The starting design, a helical minibinder of 64 residues, had no reliably modelled position on its target, a MarR family DNA-binding transcriptional regulator from Alphaproteobacteria. Every structure and binding effect described here was computed rather than measured.

The target sequence was: MTPNHEAVTEESRFLSMAGYLLRRCHQIGVAIFLDECRASDLTPLQFSVLSALDGFGPMDQARIGGVAALDRTTIVVVLTKLEERGLITREPSDKDKRAKIVSITDTGRQILADVMPNVEESQRRLLGPLNVREQAQLIALLGKLAEANNRLSRAPHRLP

The binder began as: DSKEEEIKAILRDLIRQLEENGFKEASEEVKKQIEKAVGLAKNGTDAAKKLLNELLDLYESINQ

Here is the predicted structure of the unmutated complex.
Amino acid sequence: MTPNHEAVTEESRFLSMAGYLLRRCHQIGVAIFLDECRASDLTPLQFSVLSALDGFGPMDQARIGGVAALDRTTIVVVLTKLEERGLITREPSDKDKRAKIVSITDTGRQILADVMPNVEESQRRLLGPLNVREQAQLIALLGKLAEANNRLSRAPHRLP
Amino acid sequence: DSKEEEIKAILRDLIRQLEENGFKEASEEVKKQIEKAVGLAKNGTDAAKKLLNELLDLYESINQ
């Protein structure tokens, strides 16, 4: 029936918009991460910050924010939570006393190592409906969008 | 001290985000929780620390 098709098509247009689908997939990804990584008591943002420190070594808060693509206020919240758990330390910089150098602790590295299999399973669950070729293509396309539009972000990604 | 000022800035931004997104009742509740935490902190209680942490958890949650 033509009238029903037009009404359904108009009502469903936003459902196929990329922005809407990105928001849905992000919410799903967060839920799967929290479910798989429950024993660690880490959020996705906390995992990202610990991973950045483990992978790139000590760095100041601004650099962590750039690597993890987190704005200044959000990074302060995440670091406060991680510090309270003893997973990181913050020390004044020798070169700039106003800057604090953040380092992952041995406890932080242990928690990160322990949770890694669960993080990997969370990614497998998120991408599982896709075949191997589709997974690679999705990751490549998402990366292309993120890189090309980086300067438009409130928290642009930057390597240390 | 500088940690106190950082926390205040975070809580102001939490309120701003709630109001900008039309969650006025939630914003008013957060303001009440902040006042309660300040009152509890004058006595140095763990209850004040717990309440503050709950507000920081909320902030992180809405910025996931």

Round one made the edit Y59F in the binder's third helix, where Tyr59 had no contacts that could be assigned. The variant ranked far better and became the parent, the design on which further edits were built. It settled onto the target, with Phe59 against the target's Thr73, Thr74 and Val77. Only a hydroxyl had been removed, so this patch, rich in methyl groups, probably suited a ring with no polar tip to bury.

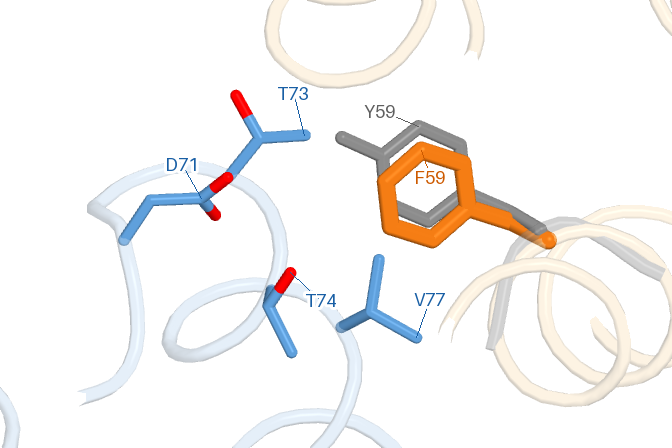
The Y59F edit, with the old side chain in gray, the new one in orange, and target residues Asp71, Thr73, Thr74 and Val77 in blue. The close-ups each come from a single predicted structure, whose polar contacts are dashed; only those that persist from model to model count as bonds in the text.

Round two tried D1S+L56M. The binder's Asp1 had no lasting contact, while Leu56, in the third helix, rested against the target's Val77, Thr80 and Lys81. Predicted affinity decreased sharply, and the parent stayed. The variant could not be placed with confidence, leaving no contacts to explain the loss or single out either edit.

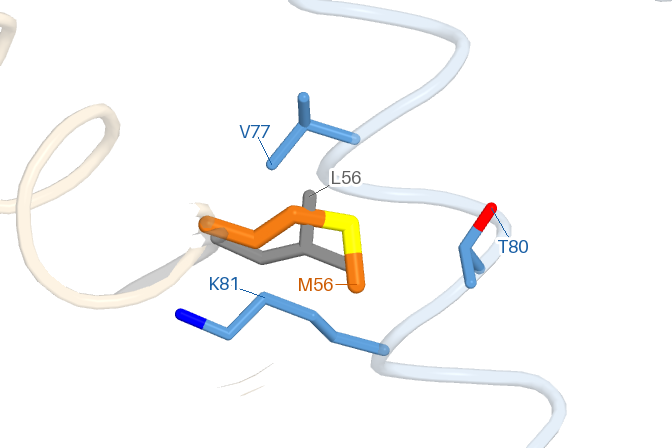
L56M beside target residues Val77, Thr80 and Lys81.

Round three combined E28P+L56M+N63M. Leu56 lay on that same patch, the binder's Glu28 in the second helix had no steady partner, and its Asn63 in the third grazed the target's Leu45, Thr74 and Arg154. Predicted binding was improved, and all three edits entered the parent. Met56 kept leucine's partners, Pro28 stayed off the interface, and Met63 brushed the target's Leu45, Asp71 and Thr74. The binder's Glu25 also gained packing against target Arg154. No edit could be credited alone, but methionine at 56 was evidently acceptable in this company.

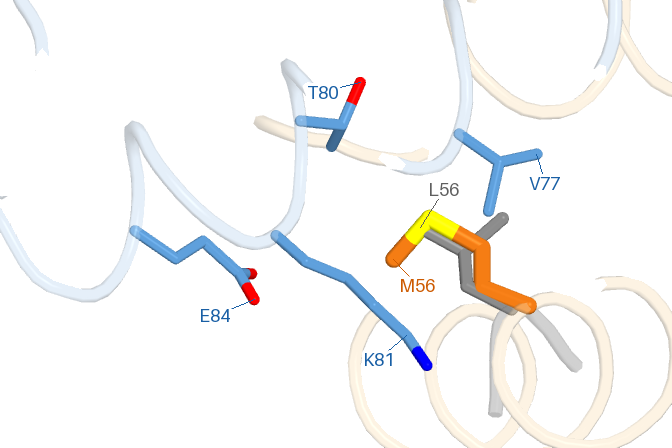
L56M with target residues Val77, Thr80, Lys81 and Glu84.

In round four, M56D replaced the methionine lying across the target's Val77, Thr80 and Lys81. This variant was predicted to bind far worse and was dropped. It had no dependable pose. Aspartate is short and charged, and it probably could not cover the valine and the hydrocarbon stem of the lysine, whatever attraction the lysine's tip offered.

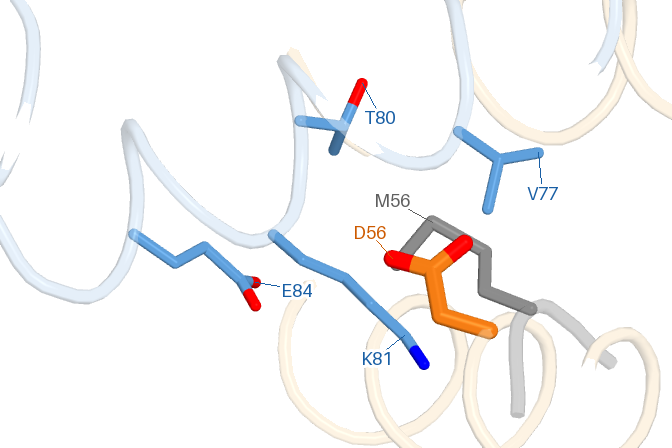
M56D laid onto the parent's pose, with target residues Val77, Thr80, Lys81 and Glu84.

Round five changed the binder's C-terminal residue with Q64R. Gln64 touched the target's Leu45 and made a backbone hydrogen bond to its His26. The variant ranked far worse, so glutamine stayed. Arg64 kept both interactions and also reached target Val30, so the contacts did not explain the drop.

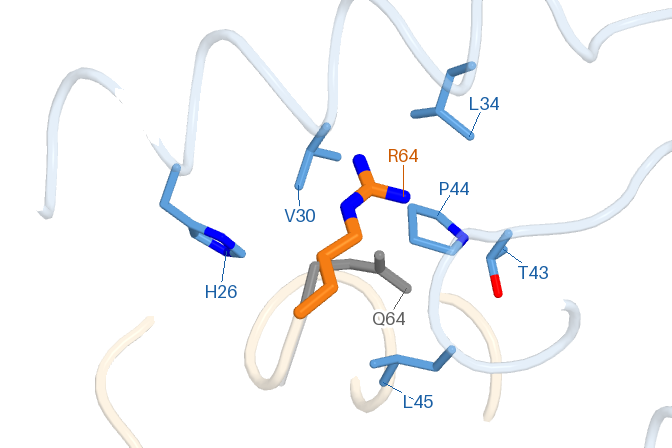
Q64R among target residues His26, Val30, Leu34, Thr43, Pro44 and Leu45.

Round six brought K31Q+E35S+E60I. In the binder's second helix, Lys31 formed a salt bridge with target Asp71 and touched Thr73, though it lay near the like charge of Arg154. Glu35 lay against the target's Arg72, Thr73 and Val76, pairing with the arginine and hydrogen bonding to the threonine. In the third helix, Glu60 hydrogen bonded to target Thr43 and Gln46 and formed a salt bridge with Lys81.

Predicted binding was greatly reduced, and the edits were discarded. Gln31 still touched target Thr73, adding a backbone hydrogen bond, while Ser35 only skimmed Thr73 and Val76. Ile60 nestled among the target's Thr43, Val77, Val78 and Lys81. Elsewhere, the binder's Gln64 gained contacts, and its Glu25 lost hold of target Arg154. The new packing apparently could not replace the lost charge pairs, though the cost could not be divided among the edits.

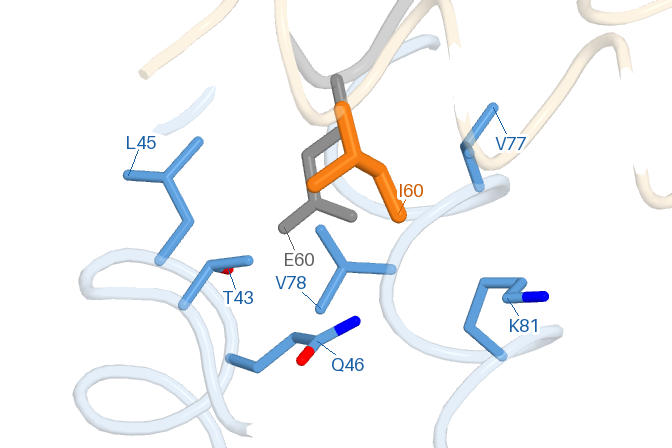
E60I with target residues Thr43, Leu45, Gln46, Val77, Val78 and Lys81.

Round seven, E35S+E60N+M63Y, altered the glutamates paired with target Arg72 and Lys81, along with the methionine that brushed target Leu45, Asp71 and Thr74. It ranked far worse than the parent, which was retained. No trustworthy pose emerged. Removing both negative charges was a plausible cause, although the bulky tyrosine may have contributed.

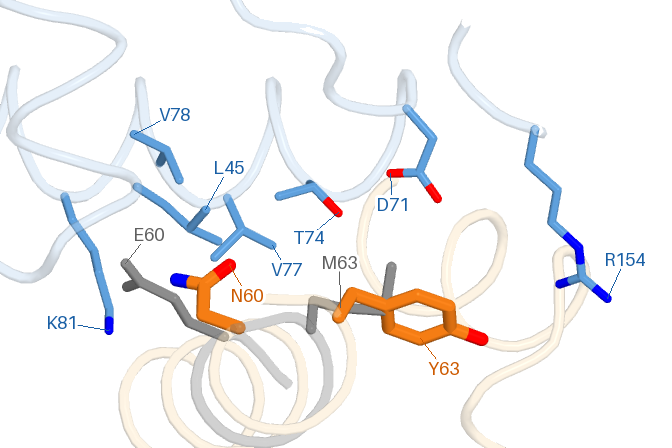
E60N+M63Y laid onto the parent's pose, with target residues Leu45, Asp71, Thr74, Val77, Val78, Lys81 and Arg154.

Round eight tested K31T+V38W. Lys31 had its bridge to target Asp71, and Val38, further along the second helix, sat against the target's Val76 and Thr80. The pair was predicted to diminish binding greatly and was set aside. The binder no longer had a clear position. Tryptophan may have been too large for the site, and threonine could not supply the salt bridge.

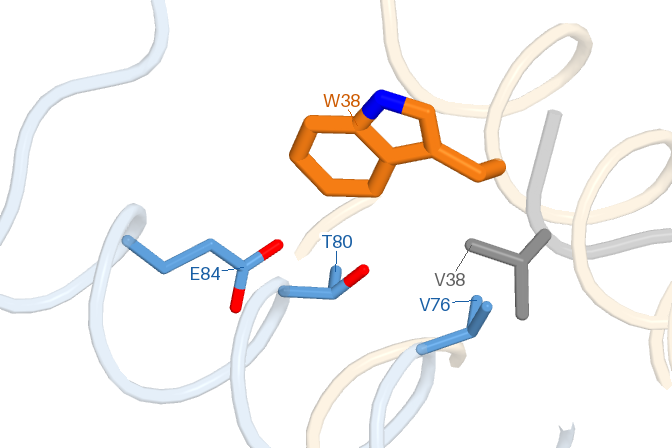
V38W beside target residues Val76, Thr80 and Glu84.

In round nine, E25Q neutralized a binder loop residue that formed a salt bridge with target Arg154 but also lay near the negative Asp71. Predicted binding was essentially unchanged, and the parent kept its glutamate. Gln25 made only glancing contact with the arginine. Perhaps losing an attraction and a repulsion together left little net effect.

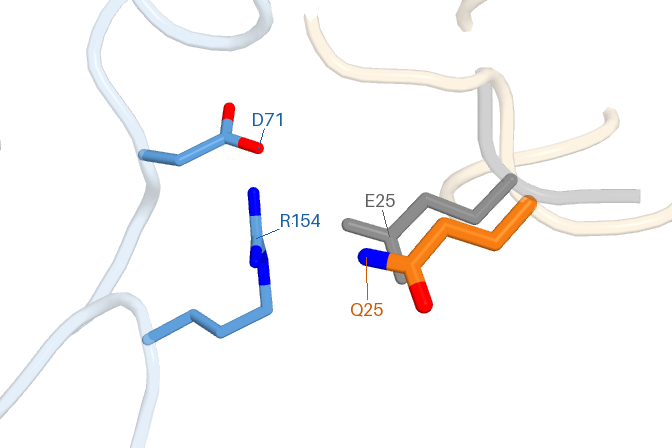
E25Q with target residues Asp71 and Arg154.

Round ten made K31I+M63E, changing the lysine paired with target Asp71 and the methionine lightly touching target Leu45, Asp71 and Thr74. Predicted affinity decreased steeply, and neither edit was kept. The pose became uncertain. One reading was that the pair took away the aspartate's positive partner while placing another negative charge beside it.

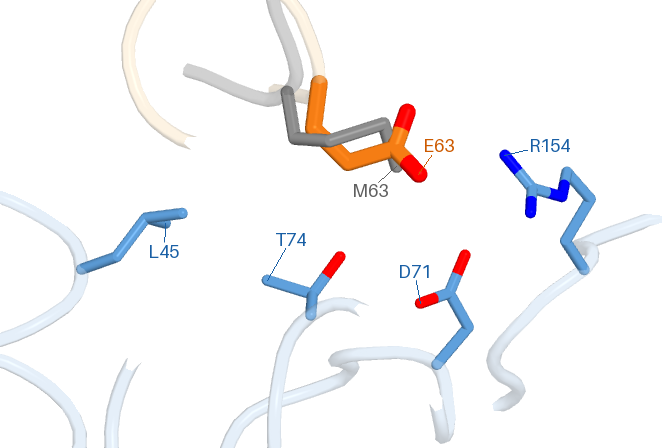
M63E with target residues Leu45, Asp71, Thr74 and Arg154.

Round eleven, K31A+V38I, returned to that lysine and to the valine resting on target Val76 and Thr80. The variant was predicted to bind worse, and the parent stood. Ala31 still touched target Thr73 but made no salt bridge, and Ile38 met target Val77 in place of valine's partners. Either change could have carried the cost, which came even though the binder's Glu25 no longer lay close to target Asp71.

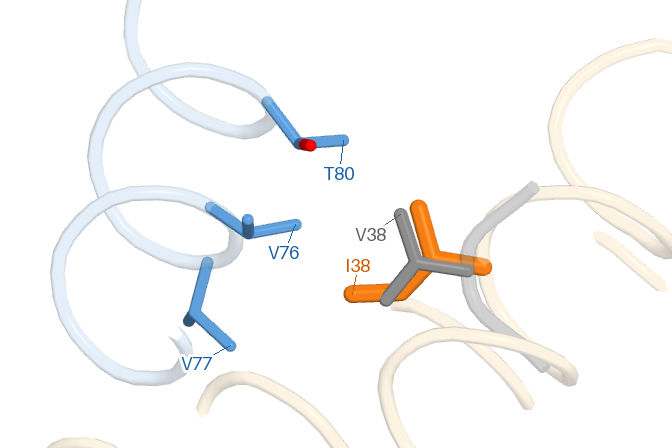
V38I beside target residues Val76, Val77 and Thr80.

Round twelve tried D1S+S2P+T45S. The binder's Asp1 and Ser2 at the N-terminus, and its Thr45 in a loop, had no persistent contact with the target. The variant ranked about the same and was not adopted. The new residues also stayed clear of the interface, which probably explained the tolerance and suggested that D1S alone had not caused the loss in round two.

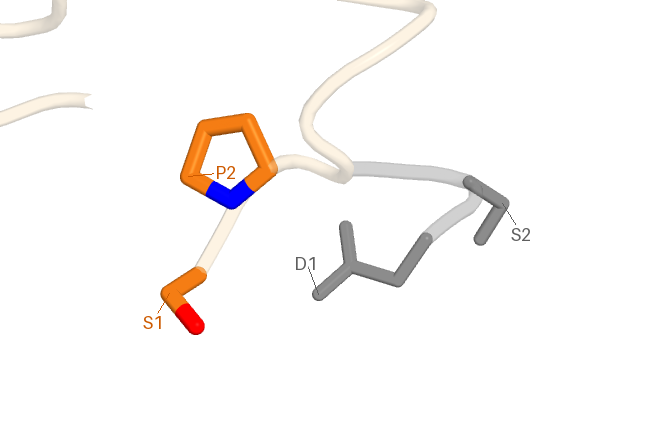
D1S+S2P, with the parent laid onto the new pose and no target residue near enough to draw.

In round thirteen, V38E alone replaced the valine against the target's Val76 and Thr80. Predicted binding was reduced by a wide margin, so valine remained. The variant lacked a reliable pose. Pressing a carboxylate against this largely nonpolar spot would probably strip away its water without providing a partner.

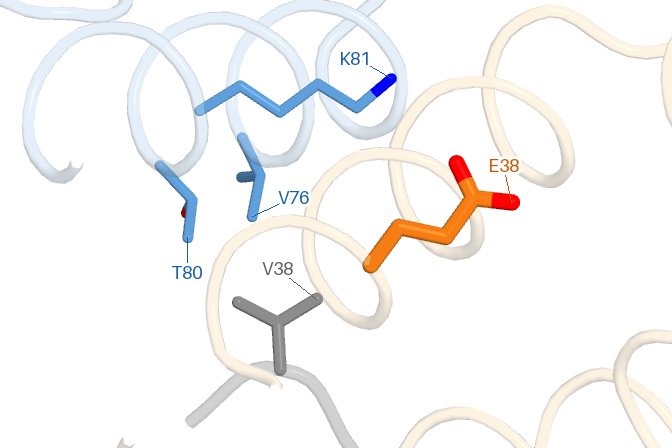
V38E laid onto the parent's pose, with target residues Val76, Thr80 and Lys81.

Round fourteen made E35Q, at the glutamate that bridged to target Arg72, hydrogen bonded to Thr73 and touched Val76. It ranked worse and was not carried forward. Gln35 touched and hydrogen bonded to both the arginine and the threonine, but the salt bridge and the valine contact were gone. Since glutamine is nearly the same shape as glutamate, the charge itself seemed to matter.

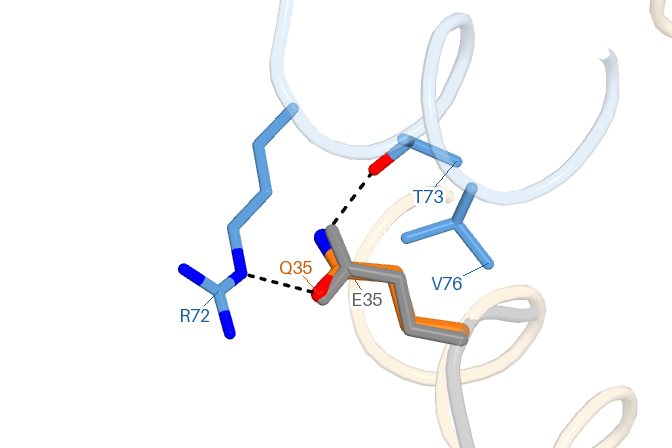
E35Q with target residues Arg72, Thr73 and Val76.

Round fifteen combined E25F+N53H+M56Q. Glu25 paired with target Arg154, Asn53 in the binder's third helix just reached target Glu84, and Met56 covered target Val77, Thr80 and Lys81. Together the edits were predicted to diminish binding severely, and the parent stayed. No contacts could be assigned with confidence. A polar side chain at 56 was a reasonable suspect, given M56D, but the other edits could not be excluded.

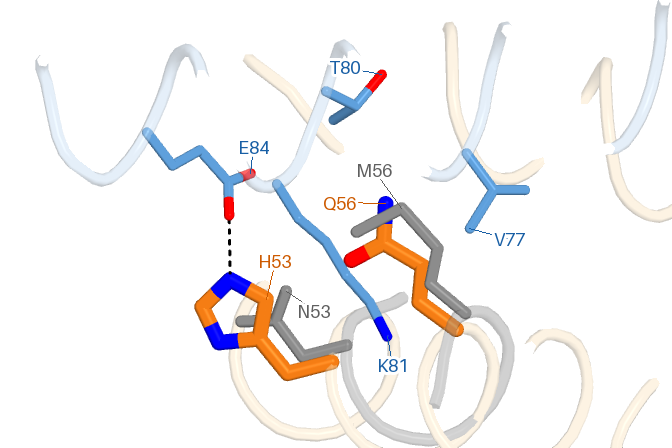
N53H+M56Q with target residues Val77, Thr80, Lys81 and Glu84.

Round sixteen tested A26P+L58K. Neither the binder's Ala26, in the loop before the second helix, nor its Leu58, in the third, had a steady target contact. Predicted affinity increased, and this variant became the parent. Pro26 and Lys58 also stayed off the target, while Glu25 lost its packing against target Arg154 but kept the salt bridge. The contacts did not account for the gain. Proline may have stiffened the loop, or lysine may have suited the binder's own surface.

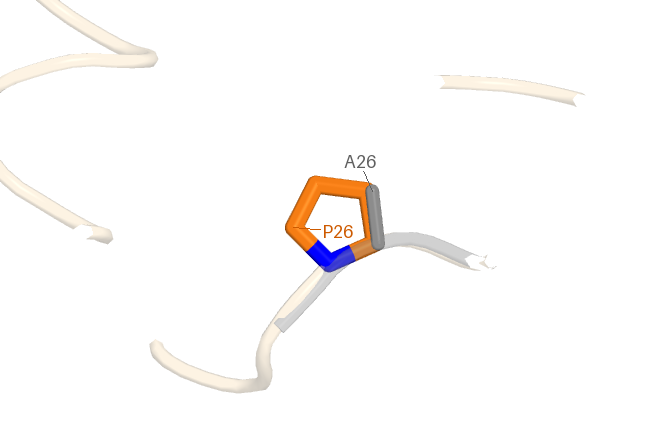
A26P, with no target residue near enough to draw.

That variant was the best overall. It carried A26P+E28P+L56M+L58K+Y59F+N63M, ranked far better than the start, and had a confidently predicted interface.

Its sequence was: DSKEEEIKAILRDLIRQLEENGFKEPSPEVKKQIEKAVGLAKNGTDAAKKLLNELMDKFESIMQ

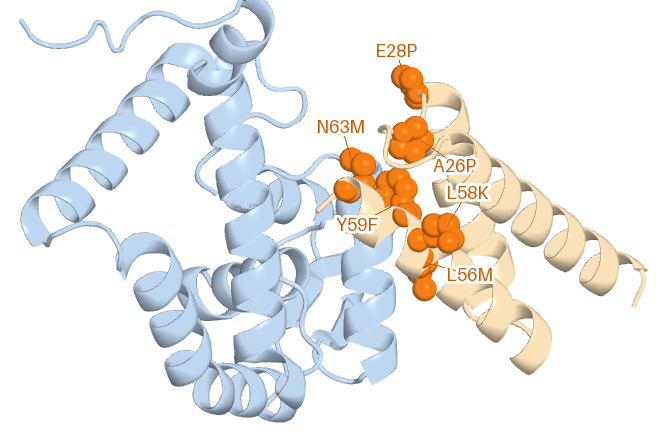
The whole final complex, with the target in pale blue, the binder in pale orange, and side chains that differ from the start as orange spheres.

What the predictions favored was a nonpolar center laid against the target helix running from Arg72 to Glu84. The binder's Phe59, a ring without a hydroxyl over target Thr73, Thr74 and Val77, gave the only gain traced to a single edit. Beside it, position 56 suited a hydrophobic chain such as methionine or leucine, position 38 suited a compact valine, and the binder's Ile34, never varied, touched target Thr73.

Around that center, the predictions favored complementary charges: the binder's Lys31, Glu35 and Glu60 facing the target's Asp71, Arg72 and Lys81, respectively. Of these, only Glu35 was tested alone. The binder's Asp57 also paired with target Lys81, its Asn53 hydrogen bonded to target Glu84, and its Gln64 held the end of the chain against target His26 and Leu45. The charge at position 25 appeared dispensable. The predictions argued against acidic residues at 38 or 56, arginine at 64 and a neutral residue at 35. Less certainly, because those edits came in combinations, they also argued against extra bulk at 38 and against giving up the charges at 31 and 60.